# Side-chain edits to a minibinder against a Burkholderia LprI-like protein

The target is a lysozyme inhibitor LprI-like N-terminal domain-containing protein from Burkholderia stagnalis, and the sequence used here may be just one domain of it. The site is a largely helical surface that mixes hydrophobic, polar and charged side chains, with contributions from loops and the N-terminal tail.

Target sequence: MPIASAQQKVDPIEAQANACLAAPAGQTTSGMIACSHQAYVAYDKRMNEVYQRVMRSADPQTRELIRQAQRQWLAYRDAQRKADNGPWRADRGSIASVDIEALNVDAIRARIQELDYYAR

The 92-residue starting minibinder: SVEERYDVLMADPDNYDRNYAYLSRQSIEQLRALRALIERKIREVQERGERERARQRRRGREPRTSFRLIVQYYRLKFILKVTLDVLRAKLS

Predicted starting complex, target first:
């Protein structure tokens, strides 16, 4: 695993993303976008699972505060996607699409980490 | 400059035929410099990935590499491959 971790404990979603990117189909710009999107979908599912764990374990006031925070985070994500696909994008090549997908994956991974702190 | 050649490849890294044709017009000396630059950038990405993983370990978390670095690593590998292929062809 030359870039992704080969460490003892490997996140299955990260491992699948690295396998996707290393395969022949992932060795194109469109393939990198597809691999990144698949990773994003998997992380979105994980985010919902972690969110549900917070809702099951937190006191009622914390649940409501986190519910409100999650609603705002999702609204932010949707607004950012509109901007990414708006007029700014028209002057960019396909490499910008790869970068945007990778940034979106990193953003959702960061959100999962924040929620996981509360699910303890 | 070597940076300009790098930028040409990175504008469309997976367009093997375009990049091969472009690189075939460069001298062996220019291609060697380009290879060295690409290899240095790969090492920098690997080092950044290790620093990120070390930080996660210090925080008691599962070590992870940012997806942006993973994607950047593979993009660099694309342009390294075509550069090496052209060098091999010129040196054979």

All structures and outcomes below are computed rather than measured, so real binding may differ. Each step edits the parent sequence, meaning the best design up to that point.

## Step 1: R75H

Binder Arg75, in helix 4, has no contacts to describe because the starting design cannot be placed reliably on the target. Histidine here is predicted to be harmless but no better, so the parent sequence stays. His75 does rest against target Met32, Ile95 and Val98, though reaching this hydrophobic patch brings no clear advantage.

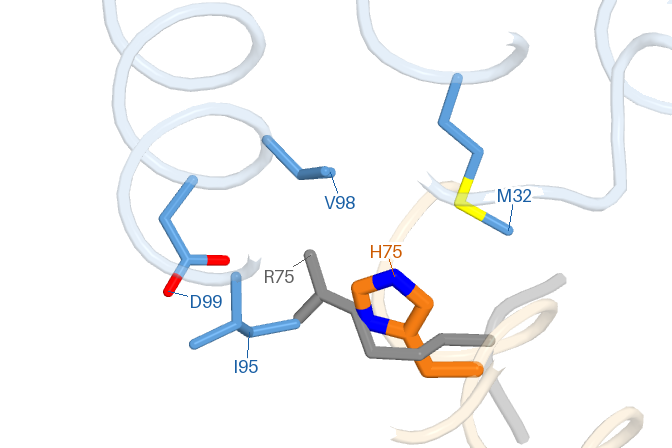
R75H near target Met32, Ile95, Val98 and Asp99, with the old side chain in gray, the new one in orange and target residues in blue. Dashes in these pictures mark polar contacts in a single prediction; some don't hold up in repeat predictions, and the text doesn't count them.

## Step 2: F78V

Valine replaces binder Phe78, another helix 4 residue with no dependable placement in the starting design. Predicted affinity increases, and F78V joins the parent sequence. Val78 sits against target Gln27 in a now defined complex. A plausible reading is that space is tight here, and a compact side chain fits where a phenyl ring cannot.

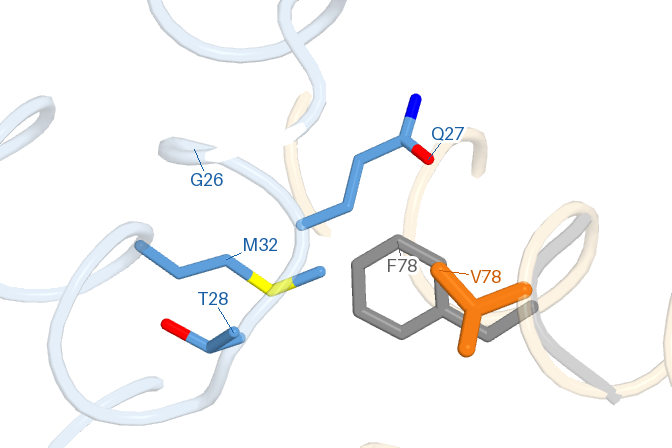
F78V beside target Gly26, Gln27, Thr28 and Met32.

## Step 3: R75P

In the new parent sequence, binder Arg75 leans on target Ile95 and forms a salt bridge with target Asp99. Swapping it for proline is computed to be unfavorable, and the edit is dropped. The variant has no reliable binding arrangement. Proline lacks the backbone NH needed for helical hydrogen bonding, so it probably distorts helix 4.

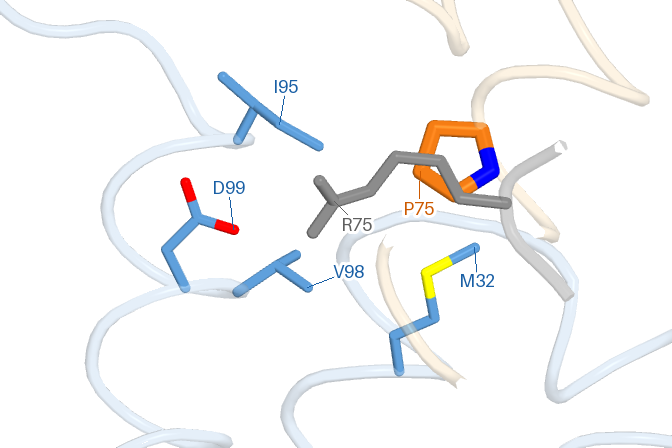
R75P with target Met32, Ile95, Val98 and Asp99.

## Step 4: I70F

Binder Ile70, in helix 4, contacts target Ala4 and Glu14. The phenylalanine variant underperforms in silico and is set aside. Its position on the target becomes uncertain, perhaps because a rigid aromatic ring is too bulky for the space between the target's tail and the neighboring helix.

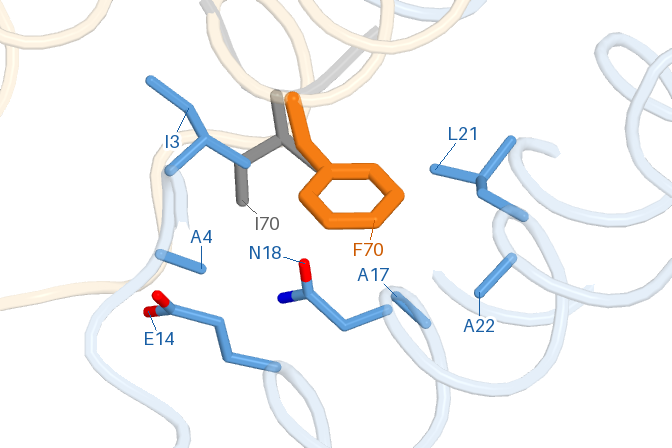
I70F laid onto the parent sequence's pose, near target Ile3, Ala4, Glu14 and Asn18.

## Step 5: R75H

Histidine is tried again, this time replacing a binder arginine that engages target Ile95 and Asp99. Predicted affinity is essentially unchanged, and Arg75 stays.

His75 trades the salt bridge for contact with target Met32, Ile95 and Val98. Elsewhere, binder Arg68, Val71 and Tyr74 gain contacts with target Leu103, Val98 and Gln27, respectively. Meanwhile, binder Ile70 leaves target Glu14, binder Val78 leaves target Gln27, and binder Tyr74 loses its hydrogen bond to target Asn18. The gains and losses appear to cancel.

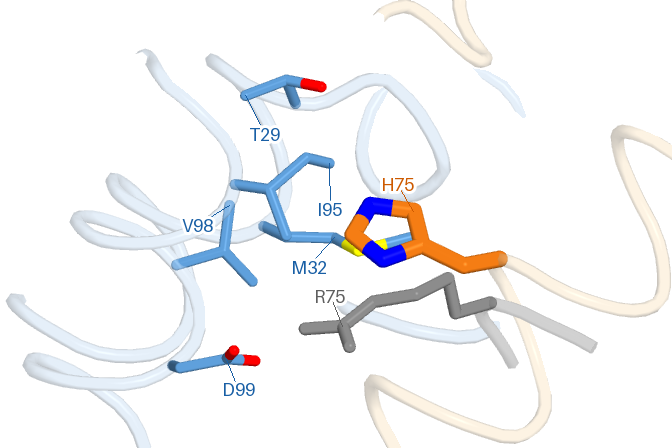
R75H among target Thr29, Met32, Ile95, Val98 and Asp99.

## Step 6: Q46E

Binder Gln46, in helix 3, hydrogen bonds to the backbone of target Met1. The change to glutamate is computed to be neutral and is not kept. Glu46 only grazes target Pro2 and Ile3. Binder Val71 gains contact with target Val98, while binder Ile70 and Tyr74 shed some interactions. The bond to target Met1 therefore looks dispensable, at least with a similarly shaped replacement.

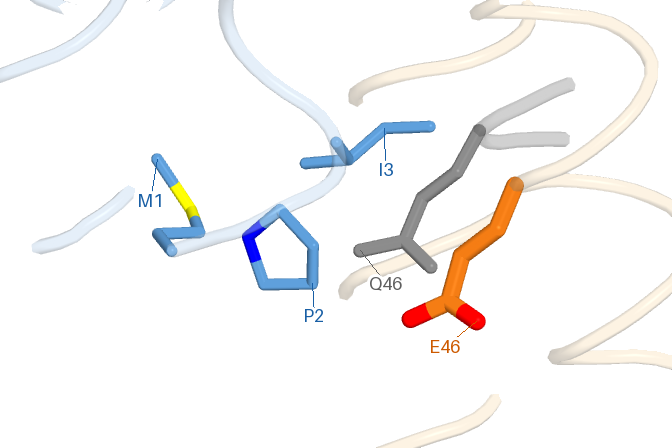
Q46E next to target Met1, Pro2 and Ile3.

## Step 7: Y73M

From helix 4, binder Tyr73 lies against target Ile3 and hydrogen bonds to the backbone of target Met1. Methionine is predicted to be harmful, so tyrosine remains. No trustworthy complex emerges for the variant. Methionine is hydrophobic but offers neither a flat ring nor a hydroxyl, either of which may help hold the target's tail.

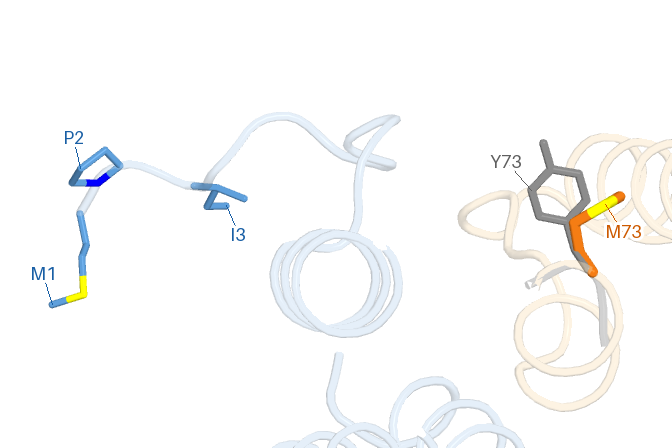
Y73M alongside target Met1, Pro2 and Ile3.

## Step 8: F67V

Binder Phe67, in helix 4, nestles among target Ala17, Ser36, Ala39, Ala102 and Val105, while its backbone hydrogen bonds to target Asp106. With valine, predicted affinity decreases, and the edit is discarded. The binder no longer docks convincingly. Those small target side chains seem to line a pocket that phenylalanine fills and valine is too short to occupy.

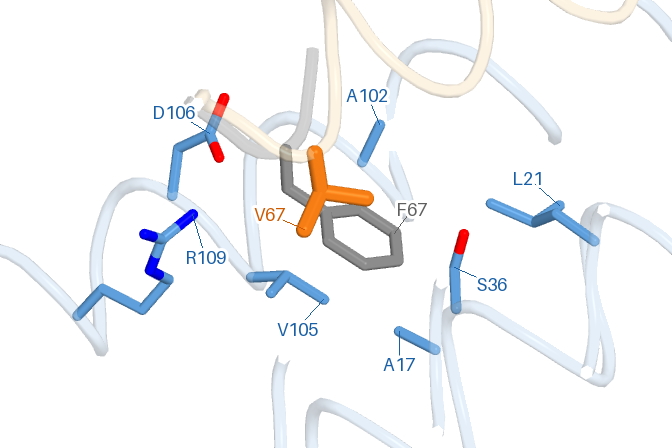
F67V with target Ala17, Ser36, Ala102, Val105 and Asp106.

## Step 9: Q46V+S66N

Valine replaces binder Gln46, the hydrogen bond partner of target Met1, and asparagine replaces binder Ser66, a loop residue that brushes target Asp106 and Arg109. The pair is computed to be strongly unfavorable, and neither edit is kept. The binding arrangement becomes uncertain. Valine's side chain cannot hydrogen bond and suits helices less well, but this variant cannot divide the blame between the edits.

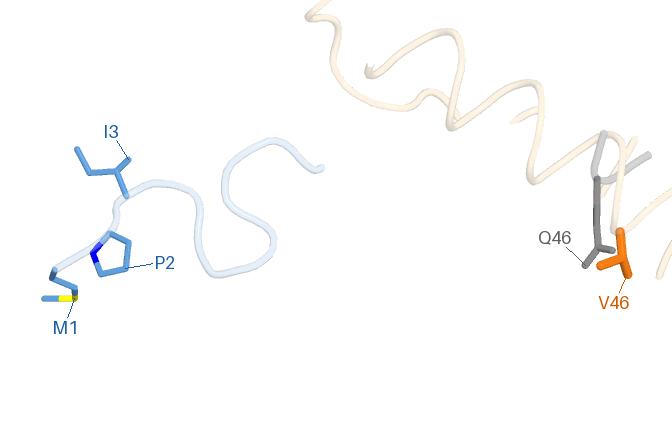
Q46V near target Met1, Pro2 and Ile3.

## Step 10: S66N+F67V

These edits alter binder Ser66, at the fringe of target Asp106 and Arg109, and binder Phe67, in the target's alanine-lined pocket. Predicted affinity decreases sharply, leaving the parent sequence as it is. Again the binder cannot be placed with confidence. Because the drop exceeds that of F67V alone, S66N probably adds its own penalty, which serine's faint contacts do not explain.

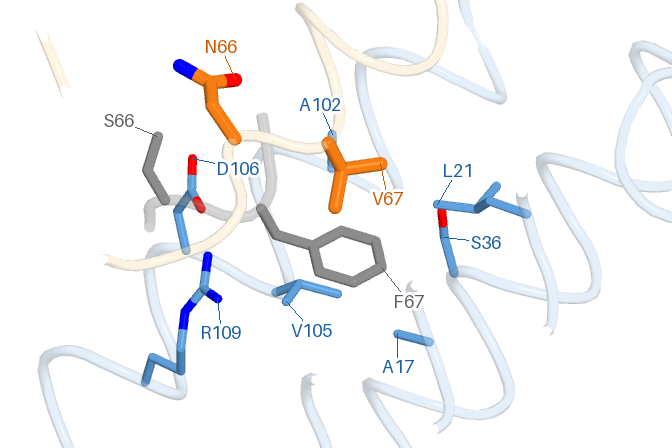
S66N+F67V with target Ala17, Ala102, Val105, Asp106 and Arg109.

## Step 11: E62K

This edit reverses the charge of binder Glu62, a loop residue with no persistent target contact. The variant outperforms the parent sequence in silico and takes its place. Lys62 has no stable partner in this variant either, but binder Arg64 gains a hydrogen bond to target Gln113. The benefit may be indirect, through loop shape or longer-range electrostatics.

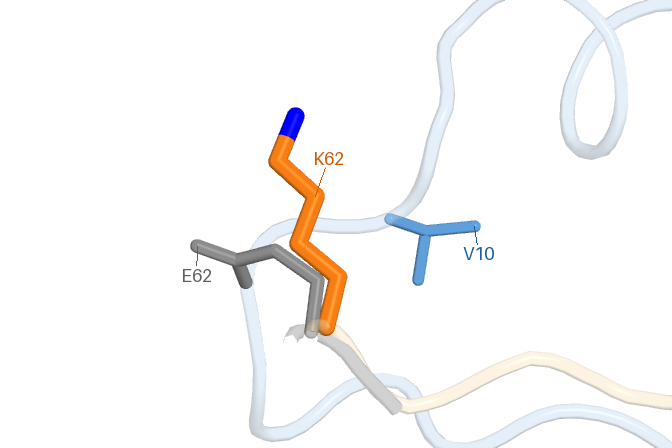
E62K in the vicinity of target Val10.

## Step 12: R64P

Binder Arg64, in the same loop, hydrogen bonds to target Gln113 and to the backbone of target Arg109, which it lies against despite their like charges. Proline is predicted to be harmful here and is not retained.

Pro64 touches target Glu14 and Arg109, and its backbone hydrogen bonds to the latter. Binder Ser66 gains a hydrogen bond to target Asp106, binder Ile70 shifts from target Glu14 to Ile3, and binder Tyr74 loses packing against target Asn18. Proline's rigid backbone may reshape the loop and disturb how helix 4 sits.

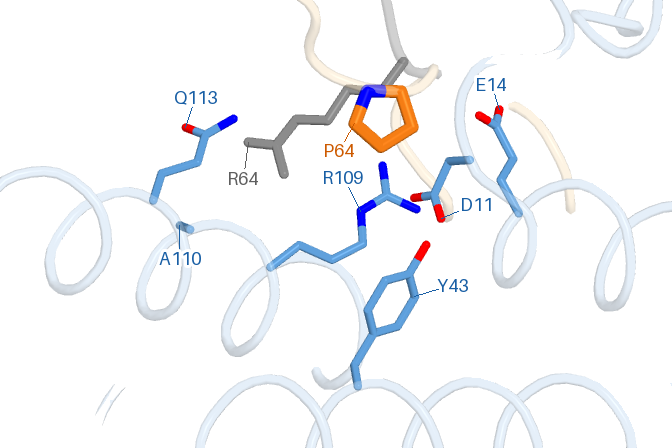
R64P among target Asp11, Glu14, Arg109 and Gln113.

## Step 13: D14G

Binder Asp14, in the loop after helix 1, contacts target Thr28 and hydrogen bonds to the backbone of target Thr29. Removing its side chain is predicted to be helpful, and D14G is carried forward.

Gly14 only skims target Gln27, Thr28 and Thr29. However, binder Asp12 now hydrogen bonds to target Thr29, and binder Arg75 reaches target Met32. Glycine's small size and backbone freedom may let the surrounding residues settle more closely.

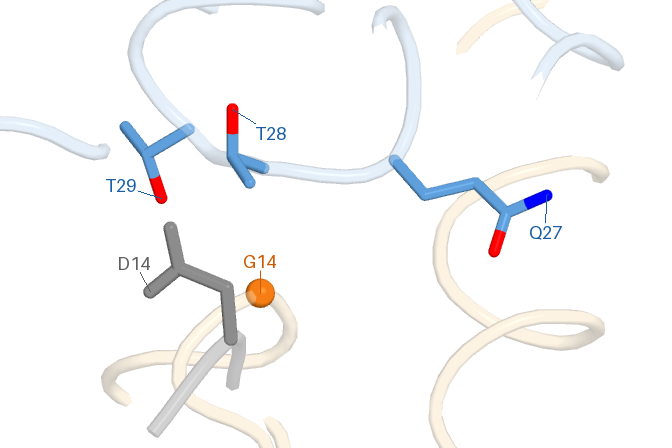
D14G beside target Gln27, Thr28 and Thr29.

## Step 14: R53L

Leucine replaces binder Arg53, a helix 3 residue without a lasting target partner. Predicted affinity decreases, so arginine stays. Leu53 makes glancing contact with target Ser5, and binder Arg64 loses its hydrogen bond to target Gln113. The local contacts offer little explanation, so the effect may be indirect.

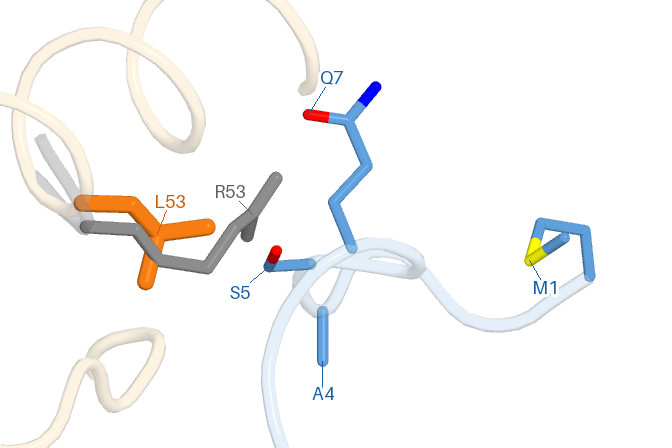
R53L near target Met1, Ala4, Ser5 and Gln7.

## Step 15: R75V

Binder Arg75 now touches target Met32 and Ile95 while pairing with target Asp99. Valine is computed to be favorable and enters the parent sequence.

Val75 keeps the hydrophobic contacts and gives up the salt bridge. New hydrogen bonds link binder Asp12 and the backbone of binder Ala11 to target Ser94, and the backbone of binder Gly14 to target Thr29. A nonpolar side chain seems to suit this patch, and may let the binder's first loop seat better.

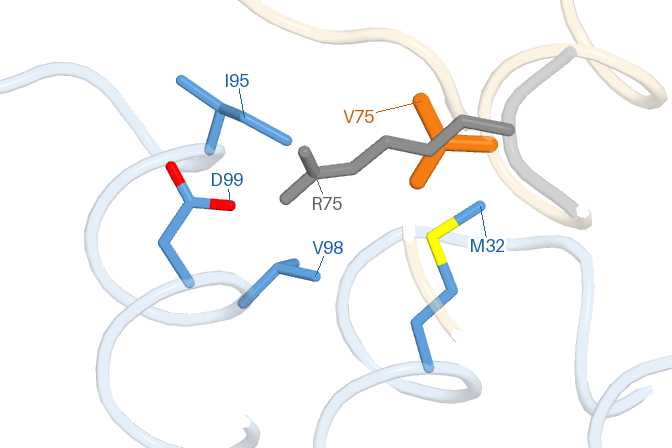
R75V facing target Met32, Ile95, Val98 and Asp99.

## Step 16: R64T

Threonine replaces binder Arg64, which lies against the like-charged target Arg109 and hydrogen bonds to target Gln113. The variant performs on a par with the parent sequence in silico and is not adopted. Thr64 has only marginal contact with target Glu14 and Arg109. Relief of charge repulsion may offset the lost interactions, without the backbone restriction that proline imposes.

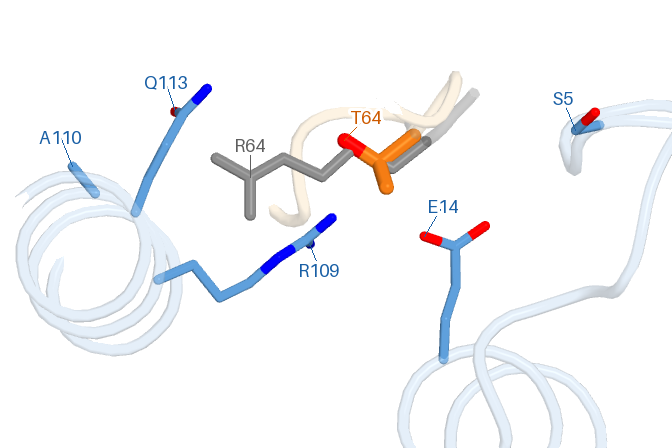
R64T with target Glu14, Arg109, Ala110 and Gln113.

## Step 17: S66P+V75Y

Binder Ser66, lightly touching target Asp106 and Arg109, becomes proline, while binder Val75, against target Met32 and Ile95, becomes tyrosine. Predicted affinity increases, and both edits are carried forward.

Pro66 stays as peripheral as serine. Tyr75 spreads across target Met32, Ile95, Val98 and Asp99 and hydrogen bonds to that aspartate, matching a hydrophobic patch with a polar edge. Proline may also stiffen the entry into helix 4. Neither edit is tested alone, so the credit belongs to the pair.

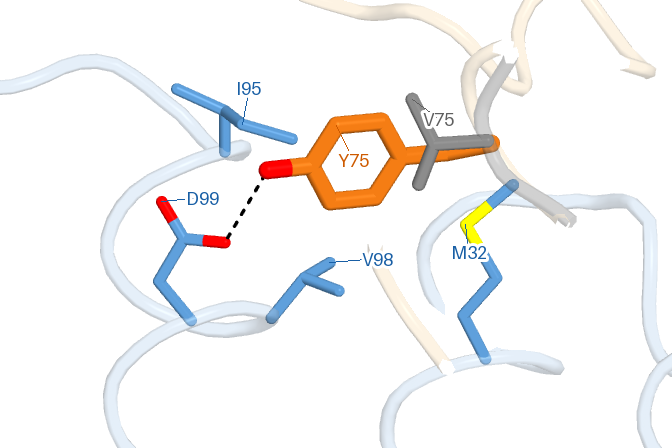
V75Y with target Met32, Ile95, Val98 and Asp99.

## Step 18: Q72R

Binder Gln72 lies in helix 4 but does not consistently touch the target. Arginine is predicted to be harmless, with no real gain, and is left out. Arg72 finds no regular partner either. Binder Arg68 acquires a salt bridge with target Asp106, which apparently adds little, perhaps because pairing the charges costs them favorable interactions with water.

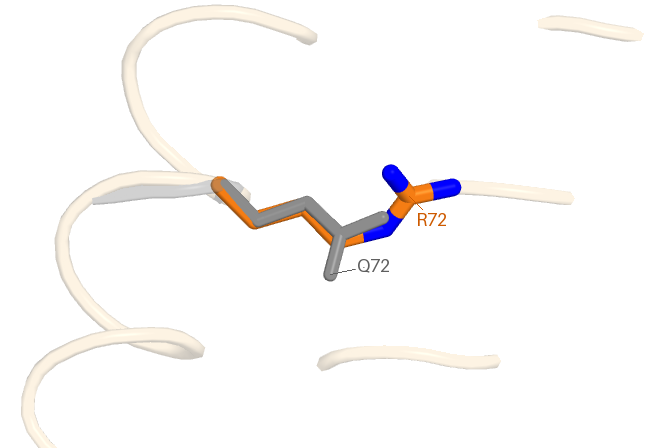
Q72R, with no target residue close enough to be drawn.

## Step 19: V78L

Binder Val78 fits against target Gln27 and Met32. Lengthening it to leucine gives a variant that underperforms in silico, so valine remains. Leu78 retains contact with target Gln27 but loses Met32, although binder Val71 picks up target Val98. Together with the phenylalanine comparison, this suggests that compact shape matters more here than added hydrophobic bulk.

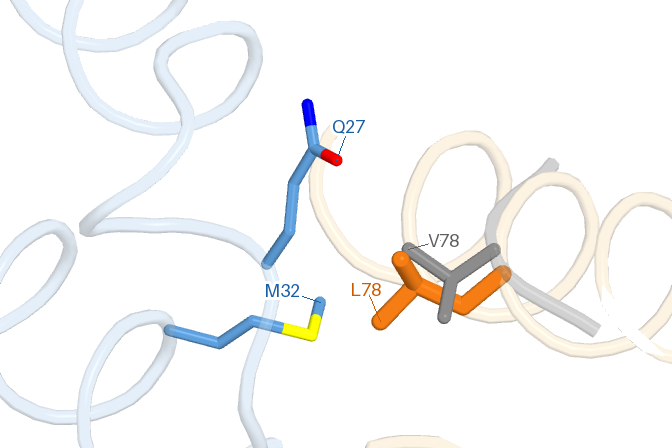
V78L beside target Gln27 and Met32.

## The best design and what this target wants

The best design is the one from step 17, and its predicted affinity is far higher than that of the start. It carries D14G+E62K+S66P+R75Y+F78V, with position 75 having passed through valine.

Final sequence: SVEERYDVLMADPGNYDRNYAYLSRQSIEQLRALRALIERKIREVQERGERERARQRRRGRKPRTPFRLIVQYYYLKVILKVTLDVLRAKLS

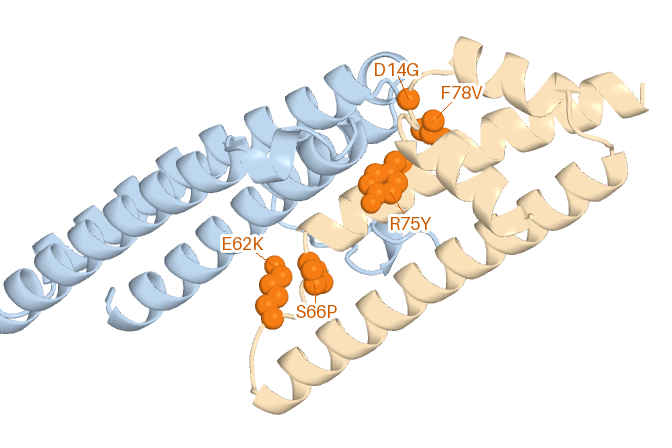
The whole final complex, with the target in pale blue, the binder in pale orange and side chains that differ from the start as orange spheres.

Binder helix 4 carries most of this confidently modelled interface. The predictions favor Phe67 for the target's alanine-lined pocket, Ile70 against target Glu14, Tyr73 against target Ile3, and a compact valine at 78. At binder position 75 they favor hydrophobic coverage of target Met32 and Ile95 over a salt bridge, with tyrosine doing best in the company of Pro66. Binder Arg68, Val71 and Tyr74 also contact the target, but no alternatives are tested.

In the binder's loops, the predictions favor glycine at 14, where the surrounding segment hydrogen bonds to target Thr29 and Ser94. They also favor lysine at 62, which in the final complex hydrogen bonds to the backbone of target Lys9. Glutamate at 46, threonine at 64 and arginine at 72 are tolerated in the binder without predicted gain.

The binder edits that the predictions disfavor are proline at 64 or 75, phenylalanine at 70, larger side chains at 78, valine at 67, methionine at 73, leucine at 53 and probably asparagine at 66.